# Interface substitutions in a minibinder against a sigma-70 family RNA polymerase sigma factor

A phenylalanine on a target helix marked the site, with leucines and many charged side chains nearby. The target was an RNA polymerase sigma factor of the sigma-70 family, and the binder was a helical protein of 80 residues. All structures and binding outcomes were computed, and none was tested by experiment.

Target sequence: MSSSTDSQTSPTLMERLRRQPKDARAWDRFVLRYQPKIYGWCRERGLQEADAEDVAQDVIAILTQKMASFRYDPSRRFRAWLKKITSHALSDLIARRCRAVGDRPTPLLESLEDRVDLEKRIDELFDRELLELAMASVRKRVATATWEAFRLTTFEGHSGAEASQRLGIPVASVFVSKHRVQKLLREVIARLEGAAEG

Starting binder: SAIEEWRKEINDELDKAMAVKYYTLEEKLDILWYILYKALDILLRMDLDEDEKIIGEEVMDSVVSRINGIKAEIEREKNQ

Predicted complex (target, then binder):
């Protein structure tokens, strides 16, 4: 998984879609980002390549259509609205497939469990996008050693002592830096999610 | 408690990911990175006391340990 590449392309995409939900170029980037993830989910469920492509395209088309018709209400959080639209899009997809001619057996999404799992997966992609945006923002705001203290101890599994040795700073400074980055991440995530807190 | 429920959820997802026989090593690695990001996101949203922070760090370390194990296995296959 190329998670760092995804975070570098995300900072303006999510905010752009929030502010300009009819921006076709932002939607093209959204499709390029998320269609492969939905395709991967379909493949995990055992669908052949052609069927997985069809389902992923259908989910993305319905999401794009629903989000493009969105009229933003400043009294509501955009993220919660996006999650509701995803759930409605999946329900619409299921209804459409139930009416399809039966020359194509596609049992995926017929069960409640599959629908809930796909909804959860899409929701988690959005949550991951938010965390990656927050990390990119905080990385720019702190010294390199402060960021590396967090990265080494969180993502590389180093102890505070190991990070201290690698960075040439006291162990106490490693823990102070780690907690500082975590605090900043919480603040940025909260800002990105709840700009219009009701 | 919320931290104990989070620990159980993350551990259950780890067990499921490692149990799937047909995943390639690189697919397992992708899933483990996903689990790590999810665990970090949830952990950052909790208001934890000092004992709960220890639980959080232990769970995060266990996910990273599995990631490092898979990375090492991938490197061994490349160098045979």
């Amino acid at each position: 998984m190329s998670s760092s590449t995804d975070s570098q392309t995300s900072p303006t995409l999510m905010e752009r879609l929030r502010r300009q939900p009819k921006d076709a170029r932002a939607w093209d980037r959204f499709v390029l980002r998320y269609q492969p993830k939905i395709y991967g989910w379909c493949r995990e469920r055992g669908l052949q390549e052609a069927d997985a492509e069809d389902v992923a395209q259908d989910v993305i088309a319905i999401l794009t259509q629903k989000m493009a018709s969105f009229r933003y209400d400043p009294s509501r959080r955009f993220r919660a609205w996006l999650k509701k639209i995803t759930s409605h899009a999946l329900s619409d997809l299921i209804a459409r497939r139930c009416r399809a001619v039966g020359d194509r057996p596609t049992p995926l999404l017929e069960s409640l469990e599959d629908r809930v799992d796909l909804e959860k997966r899409i929701d988690e992609l959005f949550d991951r996008e938010l965390l990656e945006l927050a990390m990119a923002s905080v990385r720019k705001r702190v010294a390199t050693a402060t960021w590396e203290a967090f990265r080494l101890t969180t993502f590389e599994g180093h102890s505070g002592a190991e990070a201290s040795q690698r960075l040439g700073i006291p162990v106490a400074s490693v823990f102070v830096s780690k907690h500082r980055v975590q605090k900043l991440l919480r603040e940025v995530i909260a800002r990105l999610e709840g700009a219009a807190e009701g | 408690s919320a931290i104990e429920e989070w620990r159980k959820e993350i551990n259950d997802e780890l067990d499921k990911a490692m149990a799937v026989k047909y995943y390639t090593l690189e697919e397992k690695l992708d899933i483990l990175w996903y689990i790590l990001y999810k665990a970090l996101d949830i952990l950052l949203r909790m208001d934890l006391d000092e004992d709960e922070k220890i639980i959080g760090e232990e769970v995060m370390d266990s996910v990273v340990s599995r990631i490092n194990g898979i990375k090492a296995e991938i490197e061994r296959e490349k160098n045979q």

In the starting model, the target's Phe155 was contacted by Trp33, Leu36, Tyr37 and Leu40 of binder helix 2 and by Val64 of binder helix 3. The binder's Lys38, Arg45 and Glu57 formed salt bridges with the target's Glu124, Glu193 and Lys178, respectively. All substitutions were in the binder. Each variant was made from, and compared with, the best design so far, called the reference.

1. D41Y, in helix 2, ranked far better than the starting design. The aspartate had sat close to the like charge of the target's Asp127. Tyrosine instead packed against target residues Asp127, Leu130, Leu131 and Ile189 and hydrogen-bonded to Glu193. Relief of repulsion and the new contacts probably both contributed, outweighing a lost backbone hydrogen bond from binder Leu44 to target Arg186. This variant became the reference.

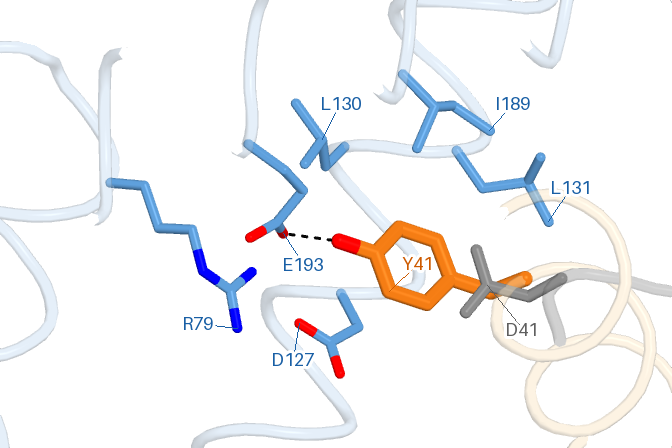
D41Y, with the old side chain in gray, the new one in orange, and target residues including Asp127, Leu131, Ile189 and Glu193 in blue. In every panel, a dashed line is a polar contact in that particular model; some don't hold up in repeat predictions, and the text doesn't count them.

2. Y41A, at the same position, sharply decreased predicted affinity. Alanine kept neither the tyrosine's packing nor its hydrogen bond, and made no consistent contact with the target. Since alanine is also uncharged, the result suggested that tyrosine offered much more than the removal of an acid. Tyr41 was retained.

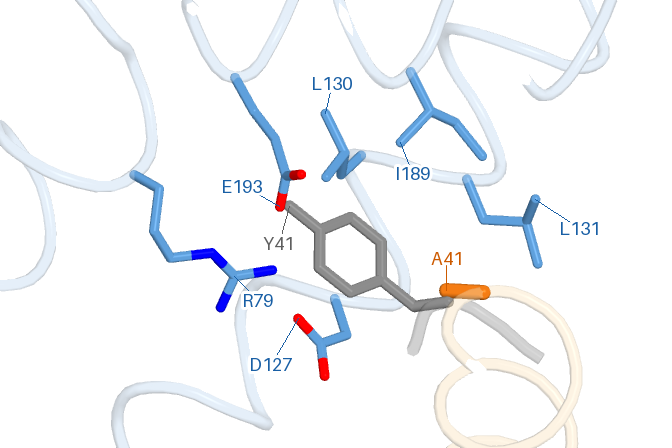
Y41A among target residues Asp127, Leu130, Leu131, Ile189 and Glu193.

3. L40H/L44H, in helix 2, gave a far poorer predicted binder and was set aside. In the reference, binder Leu40 lay against the target's Leu131, Thr154 and Phe155, and binder Leu44 against its Gln182, Leu185 and Ile189. The variant could not be placed reliably on the target. Polar imidazole rings plausibly suited this largely nonpolar surface poorly, although the two effects could not be separated.

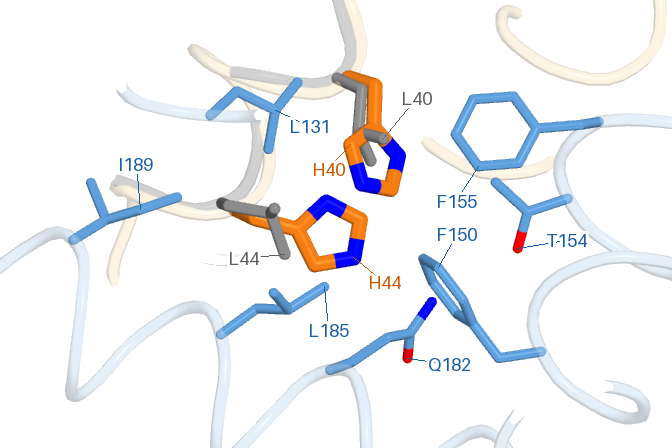
L40H/L44H laid onto the reference pose, with target residues Leu131, Thr154, Phe155, Gln182, Leu185 and Ile189.

4. Y41R was far inferior by the score, so tyrosine stayed. Arginine formed salt bridges with the target's Asp127 and Glu193 and still packed against Asp127, but lost the ring's contacts with target Leu131 and Ile189. Matching the nearby charges apparently could not replace covering the hydrophobic side chains beside them.

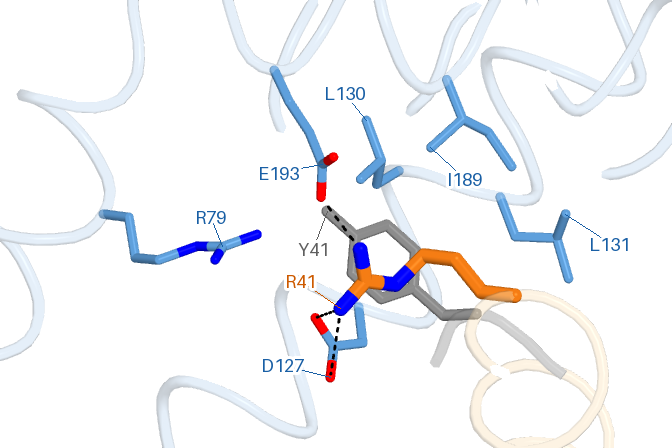
Y41R with the target's Asp127, Leu131, Ile189 and Glu193.

5. N68H, in helix 3, left predicted affinity essentially unchanged. Asparagine had only grazed the target's Glu156 and Gly157, whereas histidine rested against Glu156 and hydrogen-bonded to its backbone. Binder Leu44 also regained its backbone hydrogen bond to target Arg186. These additional contacts brought no evident benefit, and the substitution was not kept.

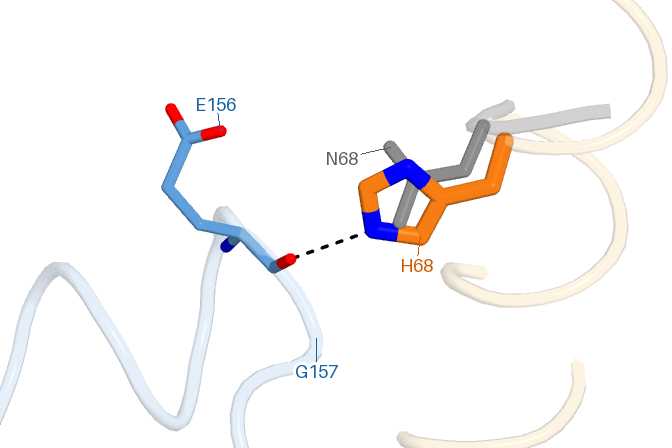
N68H beside target residues Glu156 and Gly157.

6. Y23L, in the loop before helix 2, increased predicted affinity. Tyrosine had made only glancing contact with the target's Gly40, Arg43 and Glu44. Leucine packed against Arg43, as binder Glu27 now did too, while binder Tyr41 lost its contact with target Leu130. The smaller aliphatic side chain may have fitted better along the arginine's hydrocarbon stem. The reference now carried Y23L/D41Y.

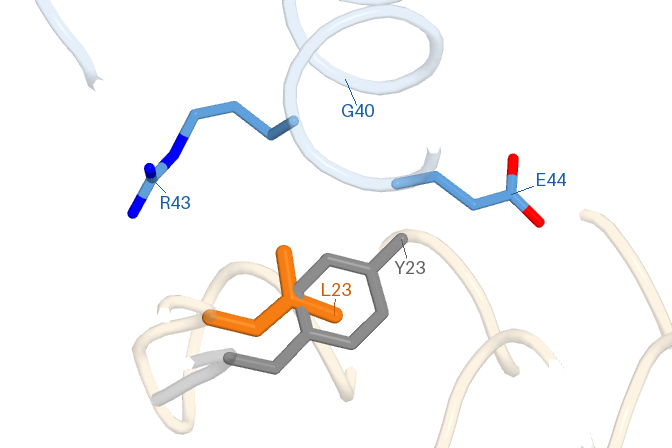
Y23L near the target's Gly40, Arg43 and Glu44.

7. Y37R, in helix 2, ranked worse and was not adopted. Arginine preserved the tyrosine's packing against the target's Arg128 and Leu131 and added a salt bridge to Glu132, but lost the contacts with target Met135 and Phe155. As at binder position 41, ion pairing seemed a poor exchange for an aromatic ring's nonpolar contacts.

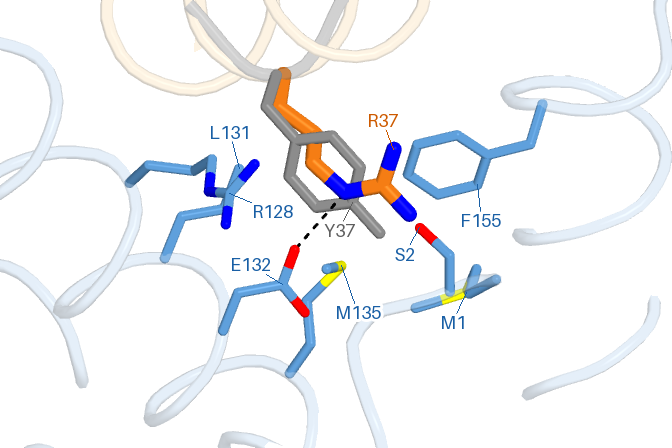
Y37R with target residues Arg128, Leu131, Glu132, Met135 and Phe155.

8. I31F, in helix 2, ranked about level with the reference. Both side chains lay against the target's Glu44, and binder Tyr34 gained packing against target Glu124. A larger hydrophobic group presumably had little to offer a carboxylate, and Ile31 remained in the reference.

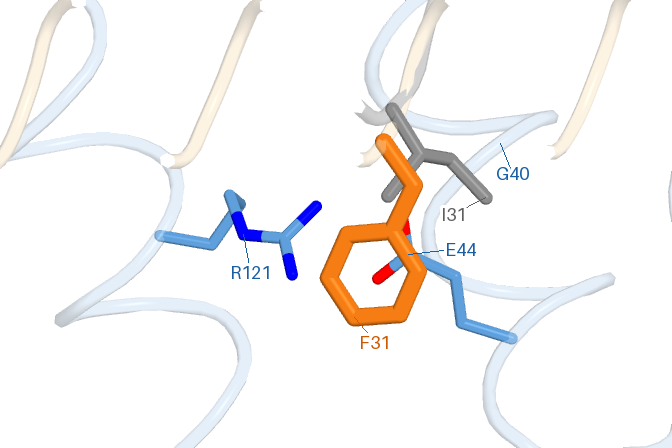
I31F with the target's Gly40, Glu44 and Arg121.

9. R45P, at the end of helix 2, was expected neither to help nor to hurt, and was not carried forward. The salt bridge to target Glu193 disappeared, and proline merely brushed target Arg186. Binder Tyr22 lost its backbone hydrogen bond to target Arg43, while binder Tyr34 gained packing against target Glu124. The salt bridge thus appeared dispensable, and proline may have been tolerated because the helix ended there.

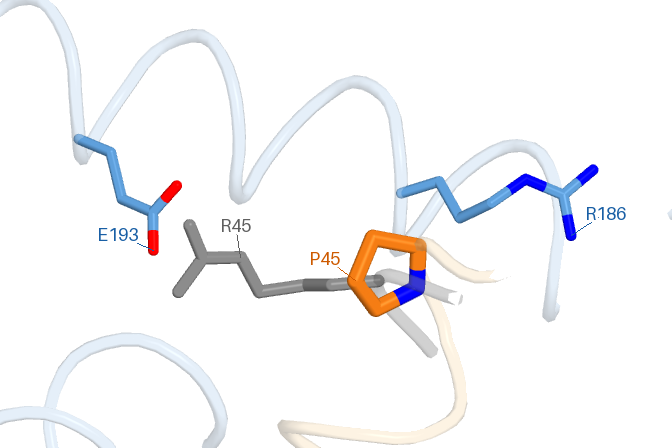
R45P near target residues Arg186 and Glu193.

10. E27Y/Y41N, both in helix 2, greatly decreased predicted affinity. Binder Glu27 had packed and formed a salt bridge with target Arg43, though close to the like charge of Glu49; its replacement scarcely reached target Gly40. Binder Asn41 contacted the target's Asp127 and Leu131 and hydrogen-bonded to the Asp127 backbone, but missed Ile189 and Glu193. The binder's Tyr22, Leu23 and Ile31 also lost contacts with target Arg43 or Glu44. With two regions disturbed, neither substitution could be blamed alone, and both were dropped.

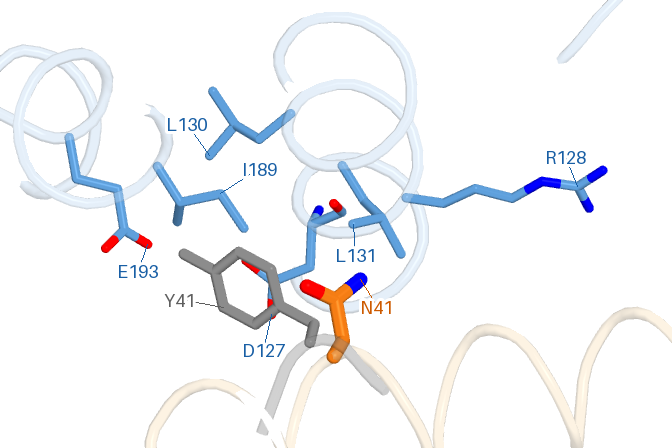
Y41N with the target's Asp127, Leu131, Ile189 and Glu193.

11. E27Y/Y37N ranked far worse, leaving the reference as it was. Binder Tyr27 hardly touched target Glu44, and the same contacts around target Arg43 were lost, including the salt bridge. Binder Asn37 kept contact with the target's Leu131 but not Arg128, Met135 or Phe155, although binder Tyr34 now packed against Arg128. The recurring losses near Arg43 pointed to E27Y, but its share of the decline was unknown.

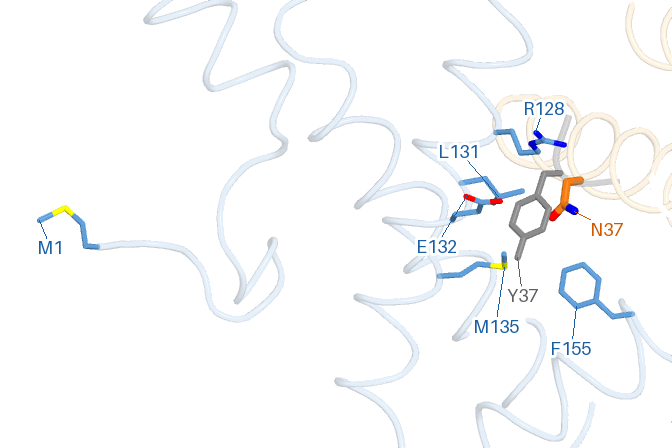
Y37N among target residues Arg128, Leu131, Met135 and Phe155.

12. K38H/L40M, in helix 2, was inferior by the score and was discarded. Histidine still touched target Glu124 but lacked the lysine's salt bridge to it, as well as its like-charge approach to target Lys120. Methionine kept the leucine's target partners, Leu131, Thr154 and Phe155. Elsewhere, some contacts with target Arg43 and Gly157 were lost. The missing salt bridge was a plausible cause, but was not tested separately.

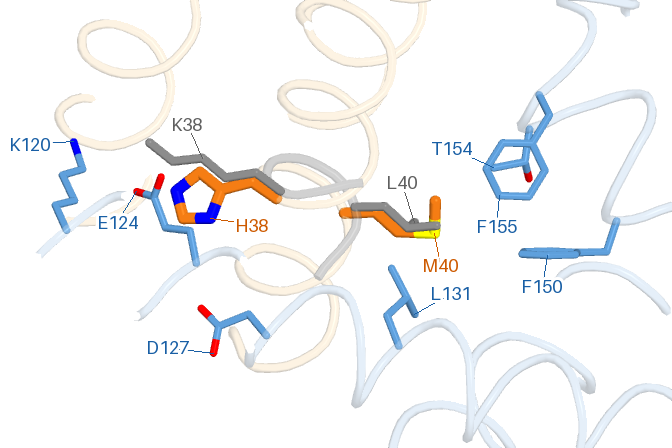
K38H/L40M with the target's Lys120, Glu124, Leu131, Thr154 and Phe155.

13. L36N/K38N, also in helix 2, was expected to hurt binding. Binder Leu36 had packed against target Phe155, which asparagine only skimmed, and binder Asn38 met target Glu124 without a salt bridge. Binder Trp33 gained contact with Phe155, but binder Val64 lost the target's Phe155 and Glu156, and binder Leu40 lost its Thr154. Looser hydrophobic packing, the absent ion pair or both could have been responsible. Neither substitution was kept.

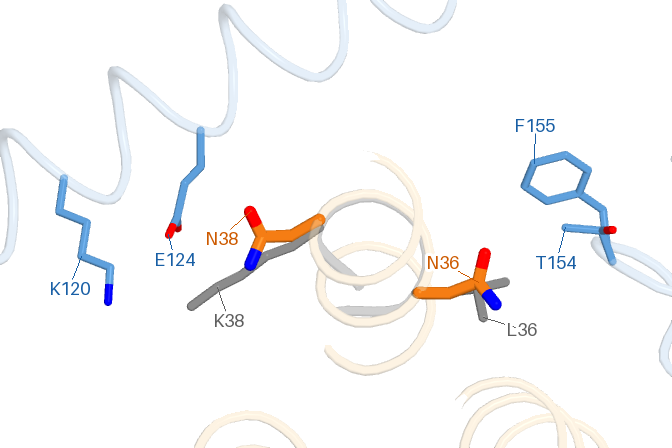
L36N/K38N beside target residues Lys120, Glu124, Thr154 and Phe155.

14. W33V, in helix 2, made no appreciable difference to the ranking. In the reference, tryptophan made only marginal contact with the target's Arg128 and Phe155, and valine similarly grazed Arg128. Despite its size, the indole apparently contributed little to this interface. The reference was unchanged.

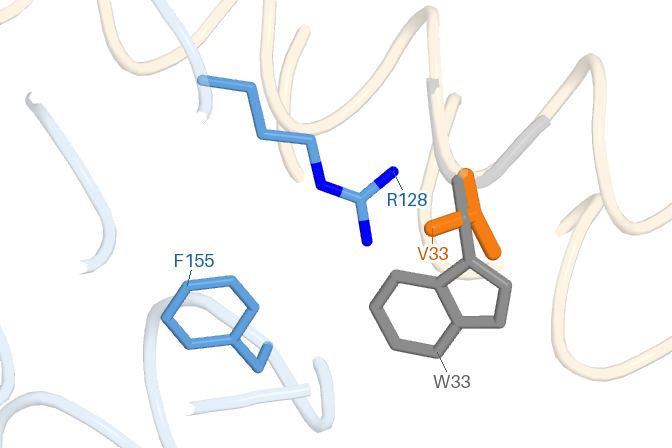
W33V with the target's Arg128 and Phe155.

15. L23H produced a poorer predicted binder, so leucine stayed in the loop. Where leucine had rested against target Arg43, histidine found no lasting partner. That arginine also lost its hydrogen bond with the backbone of binder Tyr22, and its packing and salt bridge with binder Glu27. Together with the earlier tyrosine, this suggested that an aliphatic side chain supported these contacts better than a polar ring.

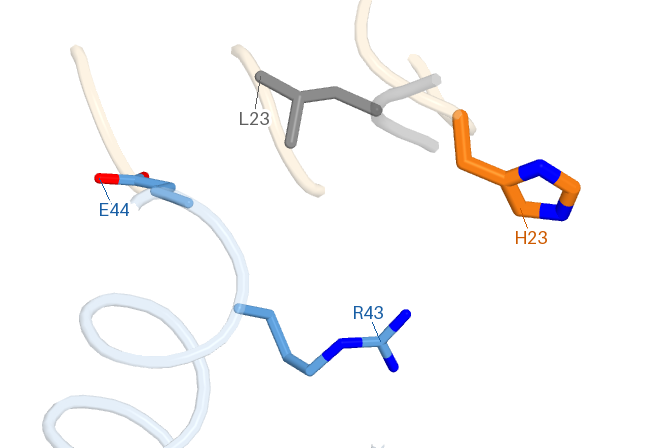
L23H near target residues Arg43 and Glu44.

16. D47L, in the loop after helix 2, ranked far worse and was rejected. The aspartate had made only slight contact with target Arg186, yet no dependable binding pose was obtained for the variant. Direct contacts did not explain so large an effect. Aspartates often stabilize turns and helix starts, so a role in the binder's own fold was possible.

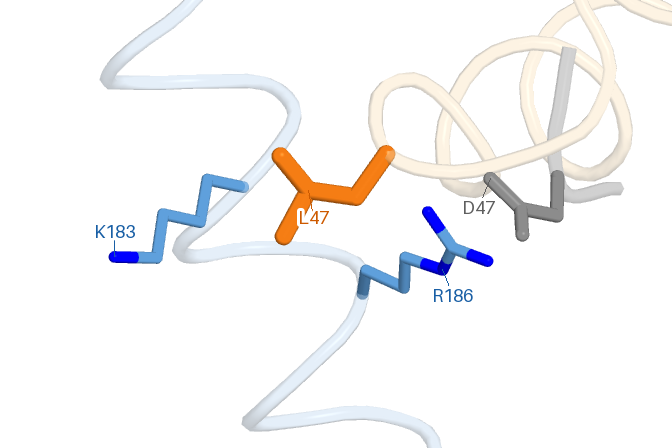
D47L laid onto the reference pose, with the target's Lys183 and Arg186.

17. I31T/V64M, in helices 2 and 3, was superior by the score. Threonine kept the isoleucine's packing against target Glu44 and added a hydrogen bond to it. Methionine contacted the same target residues as valine, Phe155, Glu156 and Gly157, perhaps fitting them more closely through its flexibility. Binder Tyr34 gained packing against target Glu124, and binder Glu9 no longer sat near that like charge. Neither substitution could be credited alone, and both entered the reference.

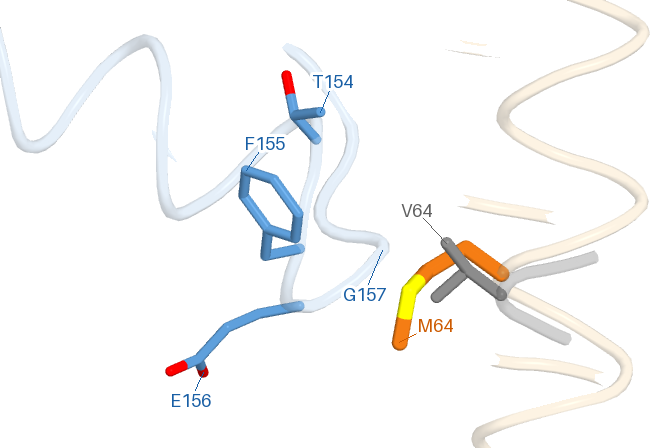
V64M with target residues Thr154, Phe155, Glu156 and Gly157.

18. Y34I/L40F, in helix 2, decreased predicted affinity and was not retained. Tyrosine had packed against and hydrogen-bonded to the target's Arg121 and Glu124, whereas isoleucine kept only the packing against Arg121. Binder Phe40 held the target's Leu131 and Thr154 and reached Phe150 and Leu185, but lost Phe155. Binder Glu9 and Glu13 came near the like charge of target Glu124, although Glu13 also paired with target Lys120, and binder Met46 lost a backbone hydrogen bond to target Arg186. Either the lost polar contacts or the bulkier ring might have caused the decline.

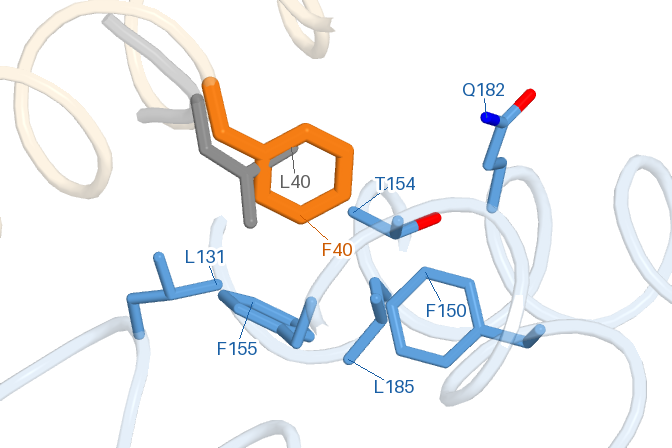
L40F among the target's Leu131, Phe150, Thr154, Phe155 and Leu185.

The best design overall was variant 17, carrying Y23L/I31T/D41Y/V64M. It ranked far better than the start, and its interface was predicted with confidence.

Final binder: SAIEEWRKEINDELDKAMAVKYLTLEEKLDTLWYILYKALYILLRMDLDEDEKIIGEEVMDSVMSRINGIKAEIEREKNQ

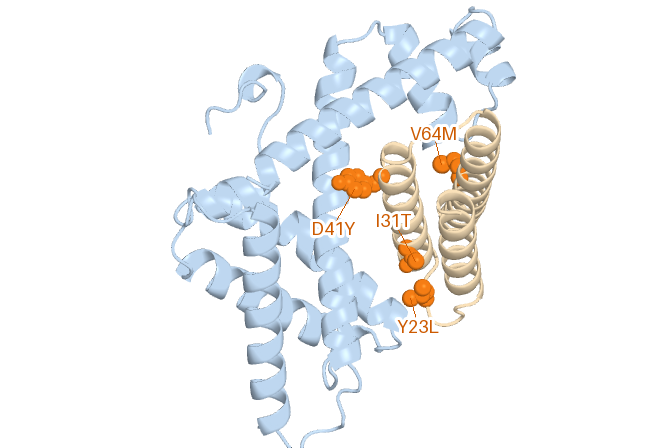
The whole final complex, with the target in pale blue, the binder in pale orange and the side chains that differ from the start as orange spheres.

The predictions favored a hydrophobic face on binder helix 2 covering the target's Leu131, Phe155, Leu185 and Ile189. The clearest preference was for tyrosine at binder position 41, which combined packing with a hydrogen bond to target Glu193. Tyrosine was also preferred at binder position 37. Support for the binder's Leu36, Leu40 and Leu44, and for Tyr34 and Lys38 as polar partners of target Glu124, came only from paired substitutions.

Around that face, the predictions favored aliphatic Leu23 in the binder against target Arg43. Paired substitutions also supported the binder's acidic Glu27 opposite that arginine, hydrogen-bonding Thr31 beside target Glu44, and nonpolar Met64 over target Phe155. Binder positions 33, 45 and 68 tolerated the replacements tried. The changes to avoid were an acid or a very small residue at binder position 41, arginine in place of Tyr37 or Tyr41, leucine in place of the loop's Asp47, and probably polar residues in place of the interface leucines.